Student: The target is the secretion protein EspA from Pseudomonas, possibly just one domain of it. Its sequence: MDPIVNKFTPVNSLGGVQPTPQSIVNSQSMFSNGLQTMQNIMLQLTQSGNDLFAQMNKKSEIARDAQEKANLVEGVMAKLDKPESKGELPPSVIDYMKANNILVDGKTIDEFMEGKGGKLDKGDLMMVKSSLETVAGRATDFNQQSQLKLQQVMQNYSTSNQLTQSMQSMLAEMTKGTASAIR
The binder is a 71-residue minibinder, and this is its starting sequence: PKTLKEQIKEKPPEIVKNAIDVEREAATTKDPDEKARLRKLASYLTIMIELMAVALKLVDEIDDLEEAINQ

Folding the sequences together gives this model.
Amino acid sequence: MDPIVNKFTPVNSLGGVQPTPQSIVNSQSMFSNGLQTMQNIMLQLTQSGNDLFAQMNKKSEIARDAQEKANLVEGVMAKLDKPESKGELPPSVIDYMKANNILVDGKTIDEFMEGKGGKLDKGDLMMVKSSLETVAGRATDFNQQSQLKLQQVMQNYSTSNQLTQSMQSMLAEMTKGTASAIR
Amino acid sequence: PKTLKEQIKEKPPEIVKNAIDVEREAATTKDPDEKARLRKLASYLTIMIELMAVALKLVDEIDDLEEAINQ
């Protein structure tokens, strides 16, 4: 009596372990390597995105601080009684302009004050105030435009990160199918 | 060590070649369960390629913003 091979019986259940085809093993290895690459990329993009948000927050602080320093200069100007009167820049304004590389008439604040004996007339004080107000306005405009663009980028990042996290489940499905084929 | 952009640019061509090879094997595979498994594998490789393309675009956009901030 001859045994009859049942067409509904899977080949891998008929008497042994079926070797996994080389193309499947290669593809699982490549998917696993690609998953690791994507995880490293997503991690670096997260840090780059957070650093960019921190830099933009610093620019928002510069805009507020520049306007506050401009107000201090206005305060010095307001105390000048006569057209020939002179006033000192507060050290905090000078330090702020040096720390942030804020130019007056194309010069560093040190260069602008050179030869003026540590005091500025009302016209020179106005030039310092105007430079600070320009910095504040430019930082505000730049920051608004940059925030909108970065929010759009981070939406695409969030979607990609979610899909990257789901790729581990895809690898598990691939590996489960291989283990079944071997058995 | 390779930059992030270099890593993203190098992987897709290799994965595309592998996905094509898997699809060719699926076309000549007669067992319907094995054929379906191979096609699913190719679709997952395709998803990975698409995600790497999005990541490259994101790297470029972040680099552009970083340059604009630092001037």
């Amino acid at each position: 009596m001859d045994p009859i091979v049942n067409k509904f019986t899977p080949v891998n259940s008929l008497g042994g372990v079926q070797p996994t085809p080389q193309s499947i093993v290669n593809s699982q290895s490549m998917f696993s390597n690609g998953l690791q690459t994507m995880q490293n990329i997503m991690l670096q993009l997260t840090q780059s995105g957070n650093d960019l948000f921190a830099q933009m927050n610093k620019k928002s602080e510069i805009a507020r601080d520049a306007q506050e320093k401009a107000n201090l200069v206005e305060g010095v100007m307001a105390k000048l009684d006569k057209p020939e009167s002179k006033g000192e820049l507060p050290p905090s304004v000078i330090d702020y302009m040096k720390a942030n590389n804020i130019l007056v008439d194309g010069k560093t604040i040190d260069e602008f004050m050179e030869g003026k004996g540590g005091k500025l007339d009302k016209g020179d004080l106005m030039m310092v105030k105007s430079s600070l107000e320009t910095v504040a306005g430019r930082a505000t405009d730049f920051n608004q435009q940059s925030q909108l663009k970065l929010q759009q980028v981070m939406q695409n990042y969030s979607t990609s990160n979610q899909l990257t996290q789901s790729m581990q489940s895809m690898l598990a499905e691939m590996t489960k199918g291989t283990a079944s084929a071997i058995r | 060590p390779k930059t992030l952009k270099e890593q993203i640019k190098e992987k897709p061509p290799e994965i595309v070649k592998n996905a094509i090879d898997v699809e060719r094997e699926a076309a000549t595979t007669k067992d319907p369960d094995e054929k379906a498994r191979l096609r699913k594998l190719a679709s997952y490789l395709t998803i990975m390629i698409e995600l790497m393309a999005v990541a490259l675009k994101l790297v470029d956009e972040i680099d552009d913003l970083e340059e604009a901030i630092n001037q």
Where on the target does it sit?

Tutor: On a long helical surface. One stretch offers the target's S23, S27, F31, M38, I41, Q44, L45 and L52; another offers F142, K149, N156, S160, M167, M170 and M174. So it is mostly greasy, edged with polar groups and a positive charge at K149. The binder lays two helices on it: helix 1 carries L4, I8, I15 and E25, and helix 2 carries L41, Y44, L58 and L65. Structures here are computed, and so is every verdict on whether a change helps, hurts or leaves binding alone; nothing is measured. "The template" means the best design so far.

Student: Take I15->Q with Y44->F. In the template, I15 sits against the target's M30, while Y44 packs against F31, M170 and M174 and hydrogen-bonds to E173. How does the variant fare against the template?

Tutor: It is predicted to fare worse, so the template stays. The model finds no reliable placement for the variant, so there are no new contacts to compare. One possible reason is that phenylalanine lacks the hydroxyl tyrosine can use with E173, but the two changes can't be separated.

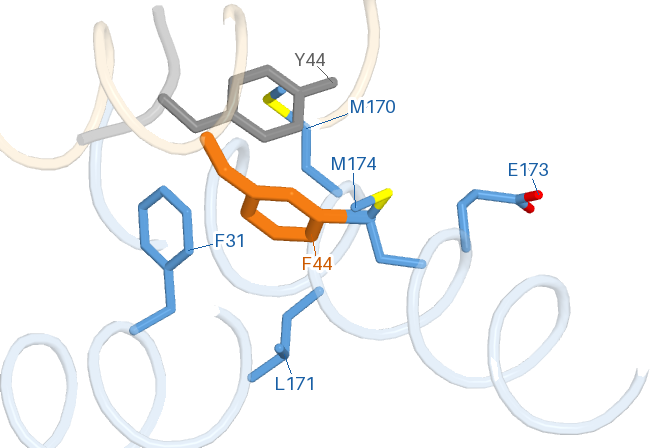
Binder change Y44->F near the target's F31, M170, E173 and M174, with the old side chain gray, the new one orange and the target's residues blue. Each close-up shows one of several predicted models, with close polar atoms joined by dashes; a bond that most other predictions lack is treated as absent in the text.

Student: Next, R37->Q, I47->V and M52->N. R37 hydrogen-bonds to the backbone of the target's G177, I47 packs on M170, and M52 packs on G34 and M38. Does this affect how the binder binds?

Tutor: It seems to: predicted binding improves, and all three changes go into the template. Q37 still rests on G177 and V47 on M170, but N52 has no lasting contact. The binder shifts, so that N18 hydrogen-bonds to the backbone of S23, V22 reaches S23 and E25 reaches P21, while L4, I8 and K11 lose contacts with Q44, I41 and T37. That mix of gains and losses doesn't clearly explain the improvement.

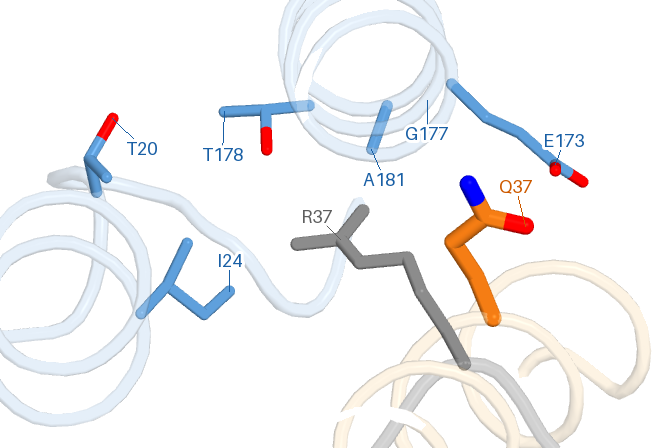
Binder change R37->Q near the target's I24, E173, G177 and T178.

Student: Now V22->Q and E66->W. V22 packs on the target's S23, and E66 only comes near S48. Better, worse or tie?

Tutor: Much worse, by prediction; the template is unchanged. The modelled variant has no dependable position on the target. Tryptophan's bulk may be hard to fit at 66, though V22->Q could equally be to blame.

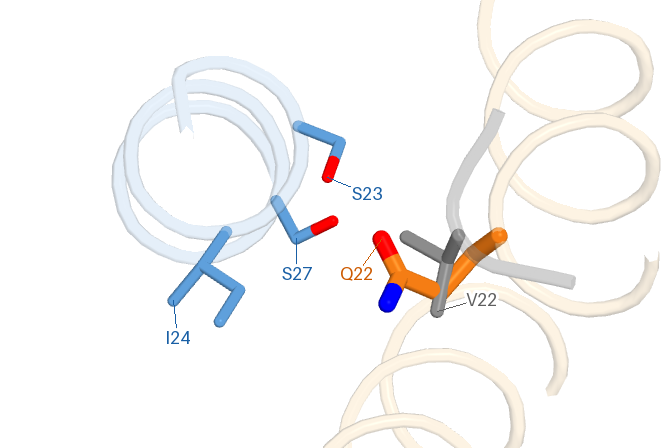
Binder change V22->Q near the target's S23, I24 and S27, with the variant laid onto the earlier design's pose.

Student: What about E34->L, Y44->M and I69->L? E34 just grazes the target's A181. Y44 packs on F31 and M170 and hydrogen-bonds to E173. I69 packs on S48, D51 and L52, and its own backbone hydrogen-bonds to Q55. How does it compare with the template?

Tutor: It is predicted to fare far worse, and the template stands. Again the model can't place the variant with confidence. Methionine has neither tyrosine's ring nor its hydroxyl, which may matter beside F31 and E173, but three changes came together.

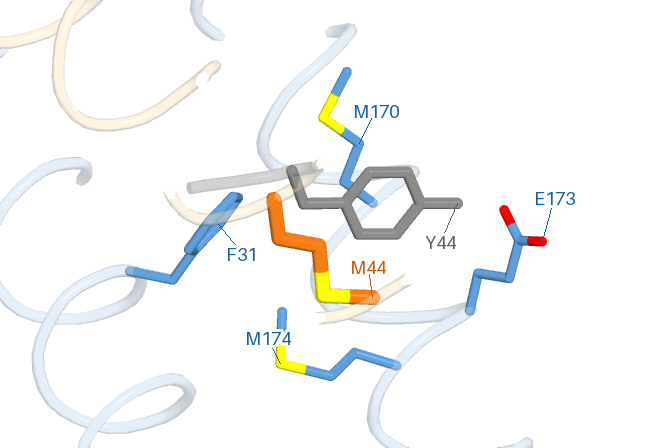
Binder change Y44->M near the target's F31, M170, E173 and M174, with the variant laid onto the earlier design's pose.

Student: Then E14->W, E25->D and E61->M. E14 hardly meets the target's M30, E25 packs on P21 and hydrogen-bonds to S23, and E61 hydrogen-bonds to N156. Does binding change?

Tutor: It seems to: predicted binding weakens greatly, so nothing is carried forward. No trustworthy pose emerges. Aspartate is shorter than glutamate and may not reach S23, but the loss can't be pinned on any one change.

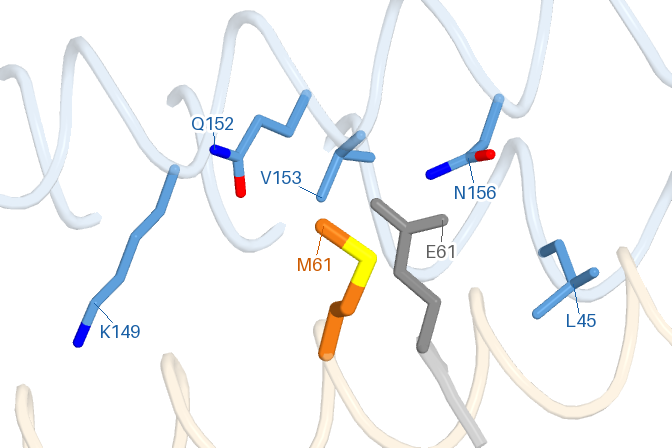
Binder change E61->M near the target's K149, Q152, V153 and N156.

Student: Four changes now: L45->Y, A55->M, D64->E and E66->F. L45 packs on the target's S27 and F31. A55 is only loosely near M38 and I41, E66 is loosely near S48, and D64 has no lasting contact. Better, worse or tie?

Tutor: Better, by prediction, and all four join the template. Y45 stays on F31 and adds a hydrogen bond to its backbone. M55 packs on M38, I41, M42 and L45; E64 forms a salt bridge with K149; F66 covers D51, L52 and Q55. The binder also shifts: L4 and I8 gain contacts around Q44, L45 and I41, while N18 and V22 lose theirs with S23 and S27. A likely reason is that larger side chains now fill space that A55 and E66 left nearly empty.

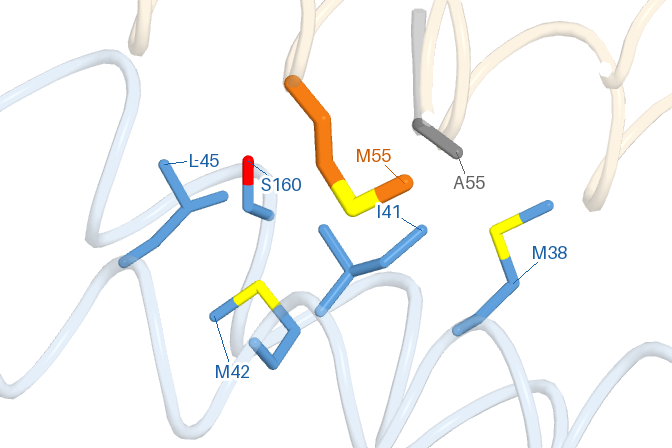
Binder change A55->M near the target's M38, I41, M42, L45 and S160.

Student: Try L4->F, I15->S, L58->V and I69->L. L4 packs on the target's I41, Q44 and L45; I15 is just near M38; L58 packs on L45, V153, N156 and Y157; I69 packs on Q55 and F142. How does it fare?

Tutor: Far worse than the template, the model predicts, so the template stays. F4 keeps all three of its contacts, and L69 keeps its two and adds K59. S15 holds nothing steadily, and V58 loses V153 and Y157. Valine is smaller than leucine and may leave a gap there, though it isn't tested alone.

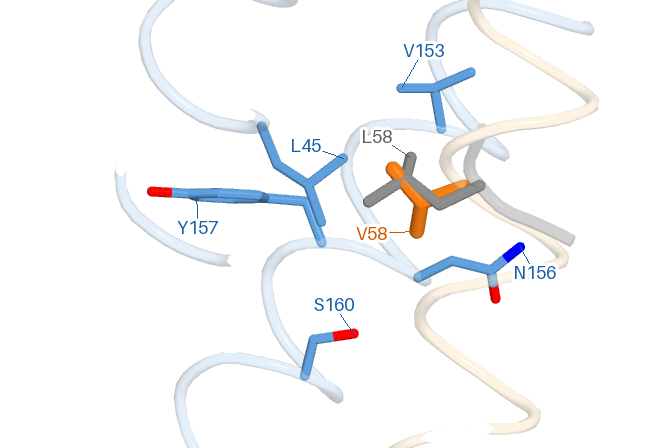
Binder change L58->V near the target's L45, V153, N156 and Y157.

Student: E61->S with F66->L? E61 packs on the target's K149 and Q152 and hydrogen-bonds to N156; F66 packs on D51, L52 and Q55. Does this affect binding?

Tutor: It doesn't appear to: the prediction is about equal, and the template is kept. S61 only skims K149 and V153, and L66 keeps just L52. I15 gains M38, while L51 loses T164. On contacts alone one might expect a cost, so they don't explain the tie.

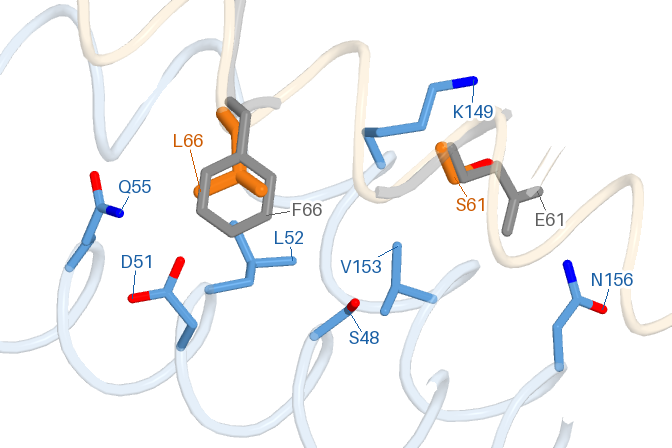
Binder changes E61->S and F66->L near the target's D51, L52, Q55, K149 and N156.

Student: L4->F and L58->V again, this time with Q37->Y. L4 and L58 have the same contacts as before, and Q37 packs on the target's I24. Better, worse or tie?

Tutor: Worse, and by a wide margin, in the prediction; the template holds. This time the model gives no firm placement. Valine's smaller size at 58 may again be part of it, but L4->F is present both times, so neither is isolated.

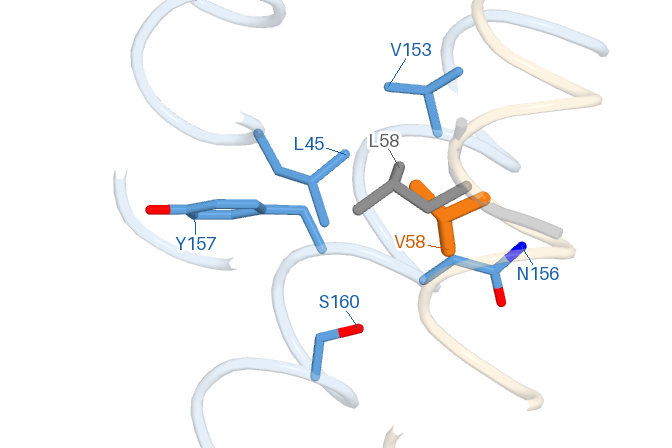
Binder change L58->V near the target's L45, V153, N156 and Y157, with the variant laid onto the earlier design's pose.

Student: Now L4->M, Y44->A, V47->I and V59->L. L4 packs on the target's I41, Q44 and L45; Y44 on F31, M170 and M174; V47 on M167 and M170; V59 on L45. How does the variant compare?

Tutor: It is predicted to fare far worse, and the template remains. M4 merely brushes Q44, A44 touches only M167, and I47 moves to L163, while L59 keeps L45 and adds Q44. The pose shifts, and K11 and E34 lose contacts. Alanine is much smaller than tyrosine, which probably leaves F31 and M174 uncovered.

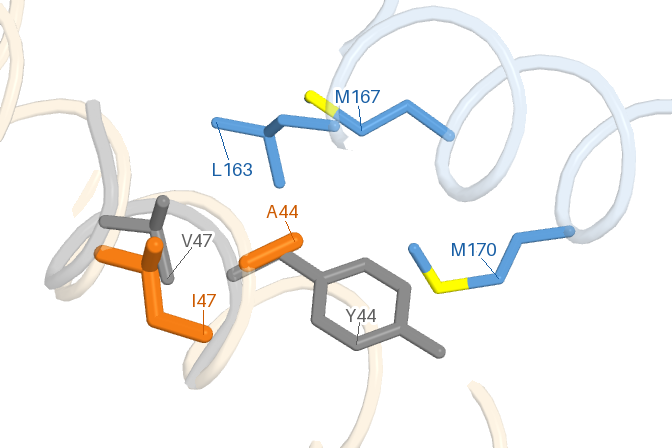
Binder changes Y44->A and V47->I near the target's L163, M167 and M170, with the old binder laid onto the new pose.

Student: L41->M, L58->M and L65->K? L41 packs on the target's S27, F31 and M174; L58 on L45, V153, N156 and Y157; L65 on L52, S146, K149 and L150. Does binding change?

Tutor: It seems to: binding is predicted to weaken sharply, and the template is unchanged. The computed pose is too uncertain to read contacts from. K65 would put a positive charge near the target's own K149, a plausible source of repulsion, though the other two changes may contribute.

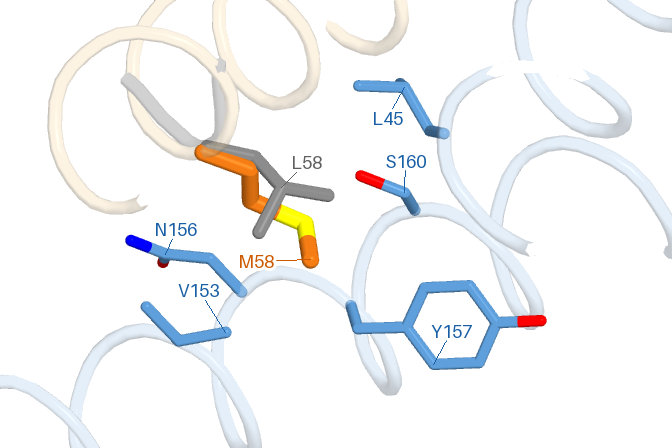
Binder change L58->M near the target's L45, V153, N156 and Y157, with the variant laid onto the earlier design's pose.

Student: E61->R, E64->K and I69->Y. E61 packs on the target's K149 and Q152 and hydrogen-bonds to N156, E64 forms a salt bridge with K149, and I69 packs on Q55 and F142. Better, worse or tie?

Tutor: Much worse, as predicted, so the template stays. Once more there is no reliable pose. Two acids near K149 become two bases, so attraction probably turns into repulsion; what I69->Y adds is unknown.

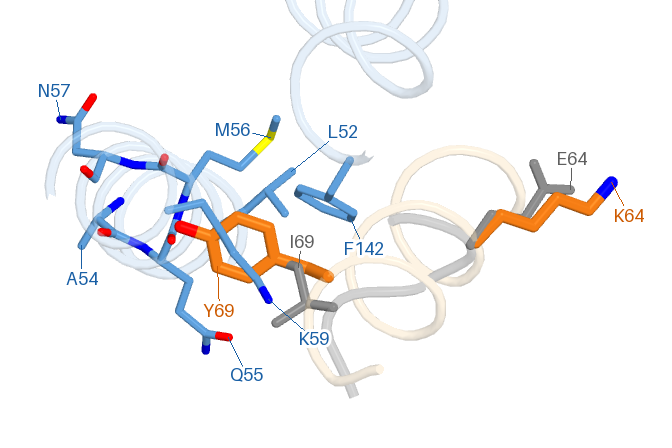
Binder changes E64->K and I69->Y near the target's Q55, K59 and F142, with the variant laid onto the earlier design's pose.

Student: L51->Q with I69->L. L51 packs on the target's M38, S160, L163, T164 and M167, and I69 on Q55 and F142. How does it fare?

Tutor: Better than the template, by prediction, and both changes are carried forward. Q51 keeps M38, S160 and L163 and gains hydrogen bonds to N156 and S160. L69 keeps both its contacts. On helix 1, L4 moves from I41 and L45 to N40 and L43, and K5 reaches Q44. Glutamine's polar end likely suits N156 and S160 better than leucine does.

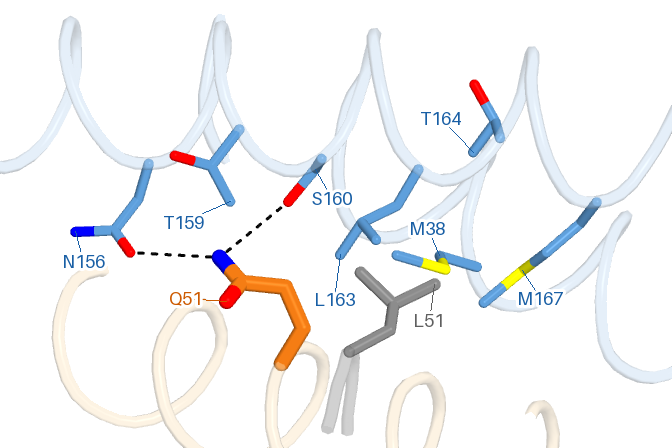
Binder change L51->Q near the target's M38, N156, S160, L163 and M167.

Student: K11->N, E25->I, Q37->N and A68->M. K11 packs on the target's T37, E25 hydrogen-bonds to S23 and S27, Q37 packs on M174, and A68 has no lasting contact. Does this affect binding?

Tutor: It seems to: predicted binding drops a long way, and the template stands. N11 hydrogen-bonds to Q44 and N37 packs on M170 and M174, but I25 and M68 make only marginal contact. The pose shifts, and L4 and K5 lose their places on N40, L43 and Q44. Isoleucine can't hydrogen-bond to the two serines as E25 does, which may be part of the cost.

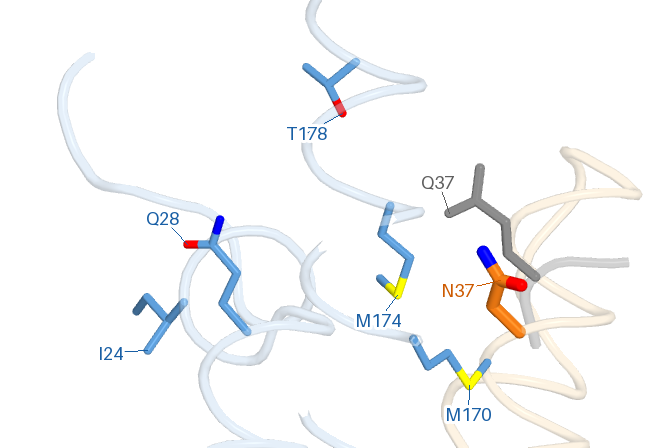
Binder change Q37->N near the target's I24, M170, M174 and T178.

Student: I15->Q, Q37->V, K40->Q and L41->D. I15 packs on the target's G34 and T37; Q37 on M174; K40 on M170 and M174; L41 on S27, F31, M170 and M174. Better, worse or tie?

Tutor: Worse, and heavily so, in the prediction; the template is kept. The binder adopts a different pose: Q15 hydrogen-bonds to N156, V37 packs on F142, Q40 is barely in touch with Q55, and D41 forms a salt bridge with K149. A charged aspartate is a poor match for F31 and the methionines, which may be why the original pose is lost.

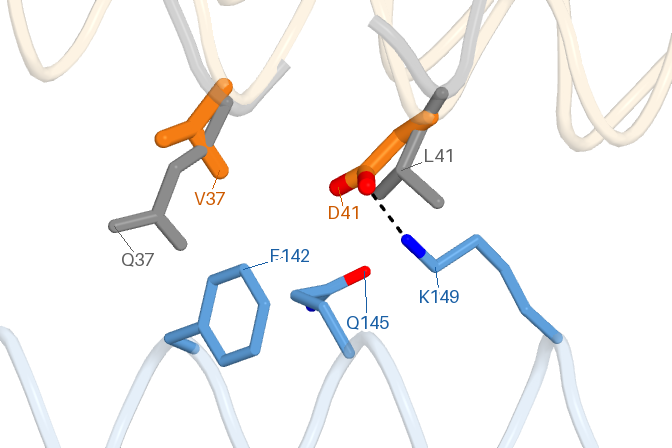
Binder changes Q37->V and L41->D near the target's F142, Q145 and K149, with the old binder laid onto the new pose.

Student: L4->Y with Y44->F. L4 packs on the target's N40, L43 and Q44, and Y44 on F31, S166, M167 and M170. How does it compare?

Tutor: It is predicted to fare far worse, so the template stays. Y4 hydrogen-bonds to the backbone of N40 but loses L43; F44 keeps everything except F31. I15, E34 and K40 each lose a contact too. These modest losses don't really account for so large a drop.

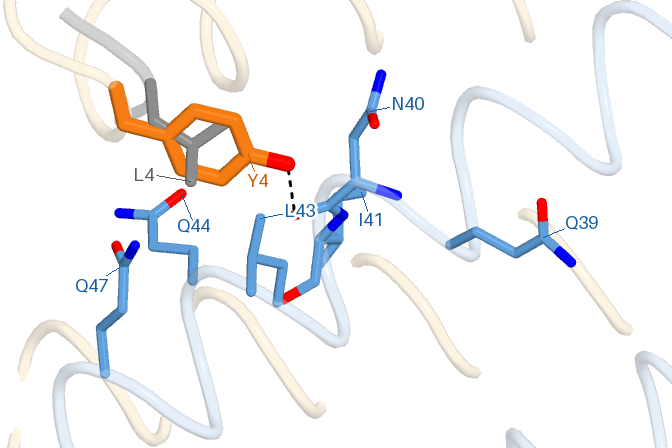
Binder change L4->Y near the target's N40, I41, L43 and Q44.

Student: K5->M, V22->A and Y45->F. K5 packs on the target's Q44, V22 scarcely meets S27, and Y45 packs on F31 and hydrogen-bonds to its backbone. Does binding change?

Tutor: It seems to: the model expects much weaker binding, and the template is unchanged. M5 and A22 hold nothing steadily, and L4 loses N40, L43 and Q44. F45 still packs on F31 but, without a hydroxyl, can't keep the hydrogen bond. That may contribute, alongside the loosened start of helix 1.

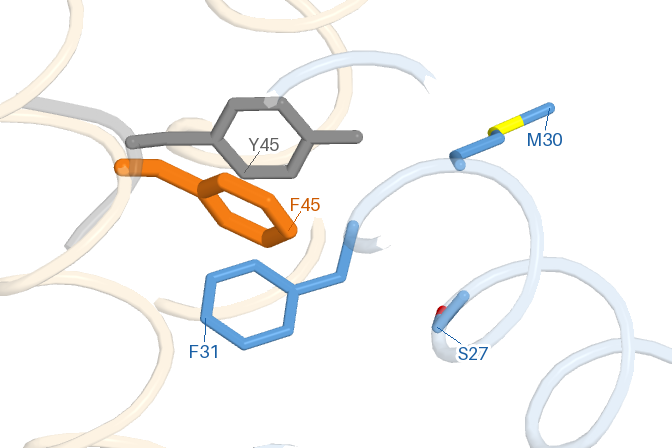
Binder change Y45->F near the target's S27, M30 and F31.

Student: L4->Q, I8->S, N18->V and N52->Y. L4 packs on the target's N40, L43 and Q44; I8 on N40, I41 and Q44; N18 on M30; N52 on M38 and I41. Better, worse or tie?

Tutor: Much worse, by prediction, and the template stays. Y52 gains T37 and a hydrogen bond to the backbone of G34, and V18 keeps M30. But Q4 and S8 hold nothing steadily, and K5, K11 and I15 lose contacts as well. Swapping two greasy side chains for polar ones probably loosens helix 1.

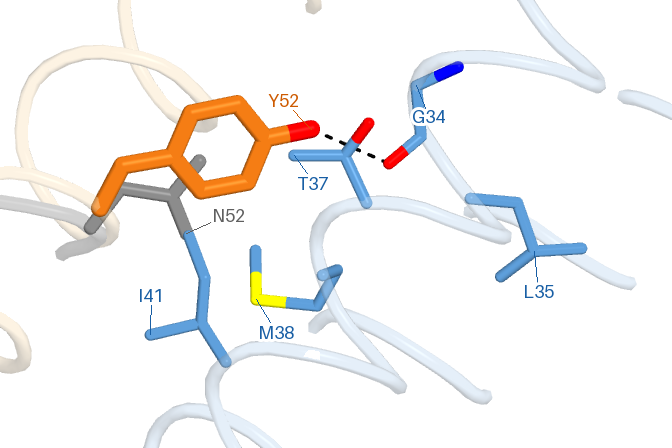
Binder change N52->Y near the target's G34, T37, M38 and I41.

Student: So which design is the overall best?

Tutor: The template after L51->Q and I69->L, which nothing later displaces. It is predicted to bind far better than the start, and its modelled interface is confident. It differs by R37->Q, L45->Y, I47->V, L51->Q, M52->N, A55->M, D64->E, E66->F and I69->L. Its sequence: PKTLKEQIKEKPPEIVKNAIDVEREAATTKDPDEKAQLRKLASYYTVMIEQNAVMLKLVDEIDELFEALNQ

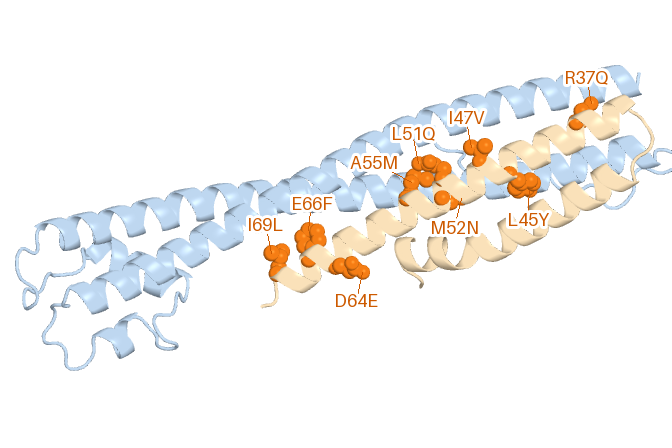
The whole final complex, target pale blue and binder pale orange, with the side chains that differ from the start as orange spheres.

Student: What does this target want from a binder, then?

Tutor: The predictions favor greasy side chains at the start of helix 1, with L4 and I8 against the target's N40, I41, L43 and Q44. Phenylalanine, methionine, tyrosine and glutamine at 4 all sit in losing variants, though never alone. On helix 2, they favor L41 and Y44 over F31, M170 and their neighbors; every replacement tried at either position comes with a loss, again always in company. Y45 suits F31, offering both a ring and a hydroxyl.

Further along, M55 fills the space around M38, I41 and L45, and L58 covers L45 and N156; valine and methionine at 58 appear only in losing variants. Q51 offers polar contact to N156 and S160. At 66, phenylalanine covers L52 well, leucine appears tolerated alongside E61->S, and tryptophan is doubtful.

Charge matters too. Acids at 61 and 64 suit K149, although serine at 61 seems tolerable, and E25 suits S23 and S27. The things to avoid are positive charges near K149, polar or charged side chains against the greasy patches, and small ones where Y44 or L58 sits. I69->L turns up in both better and worse variants, so it teaches little by itself. Because most changes were tried in groups, treat these as leanings of the model, not settled rules.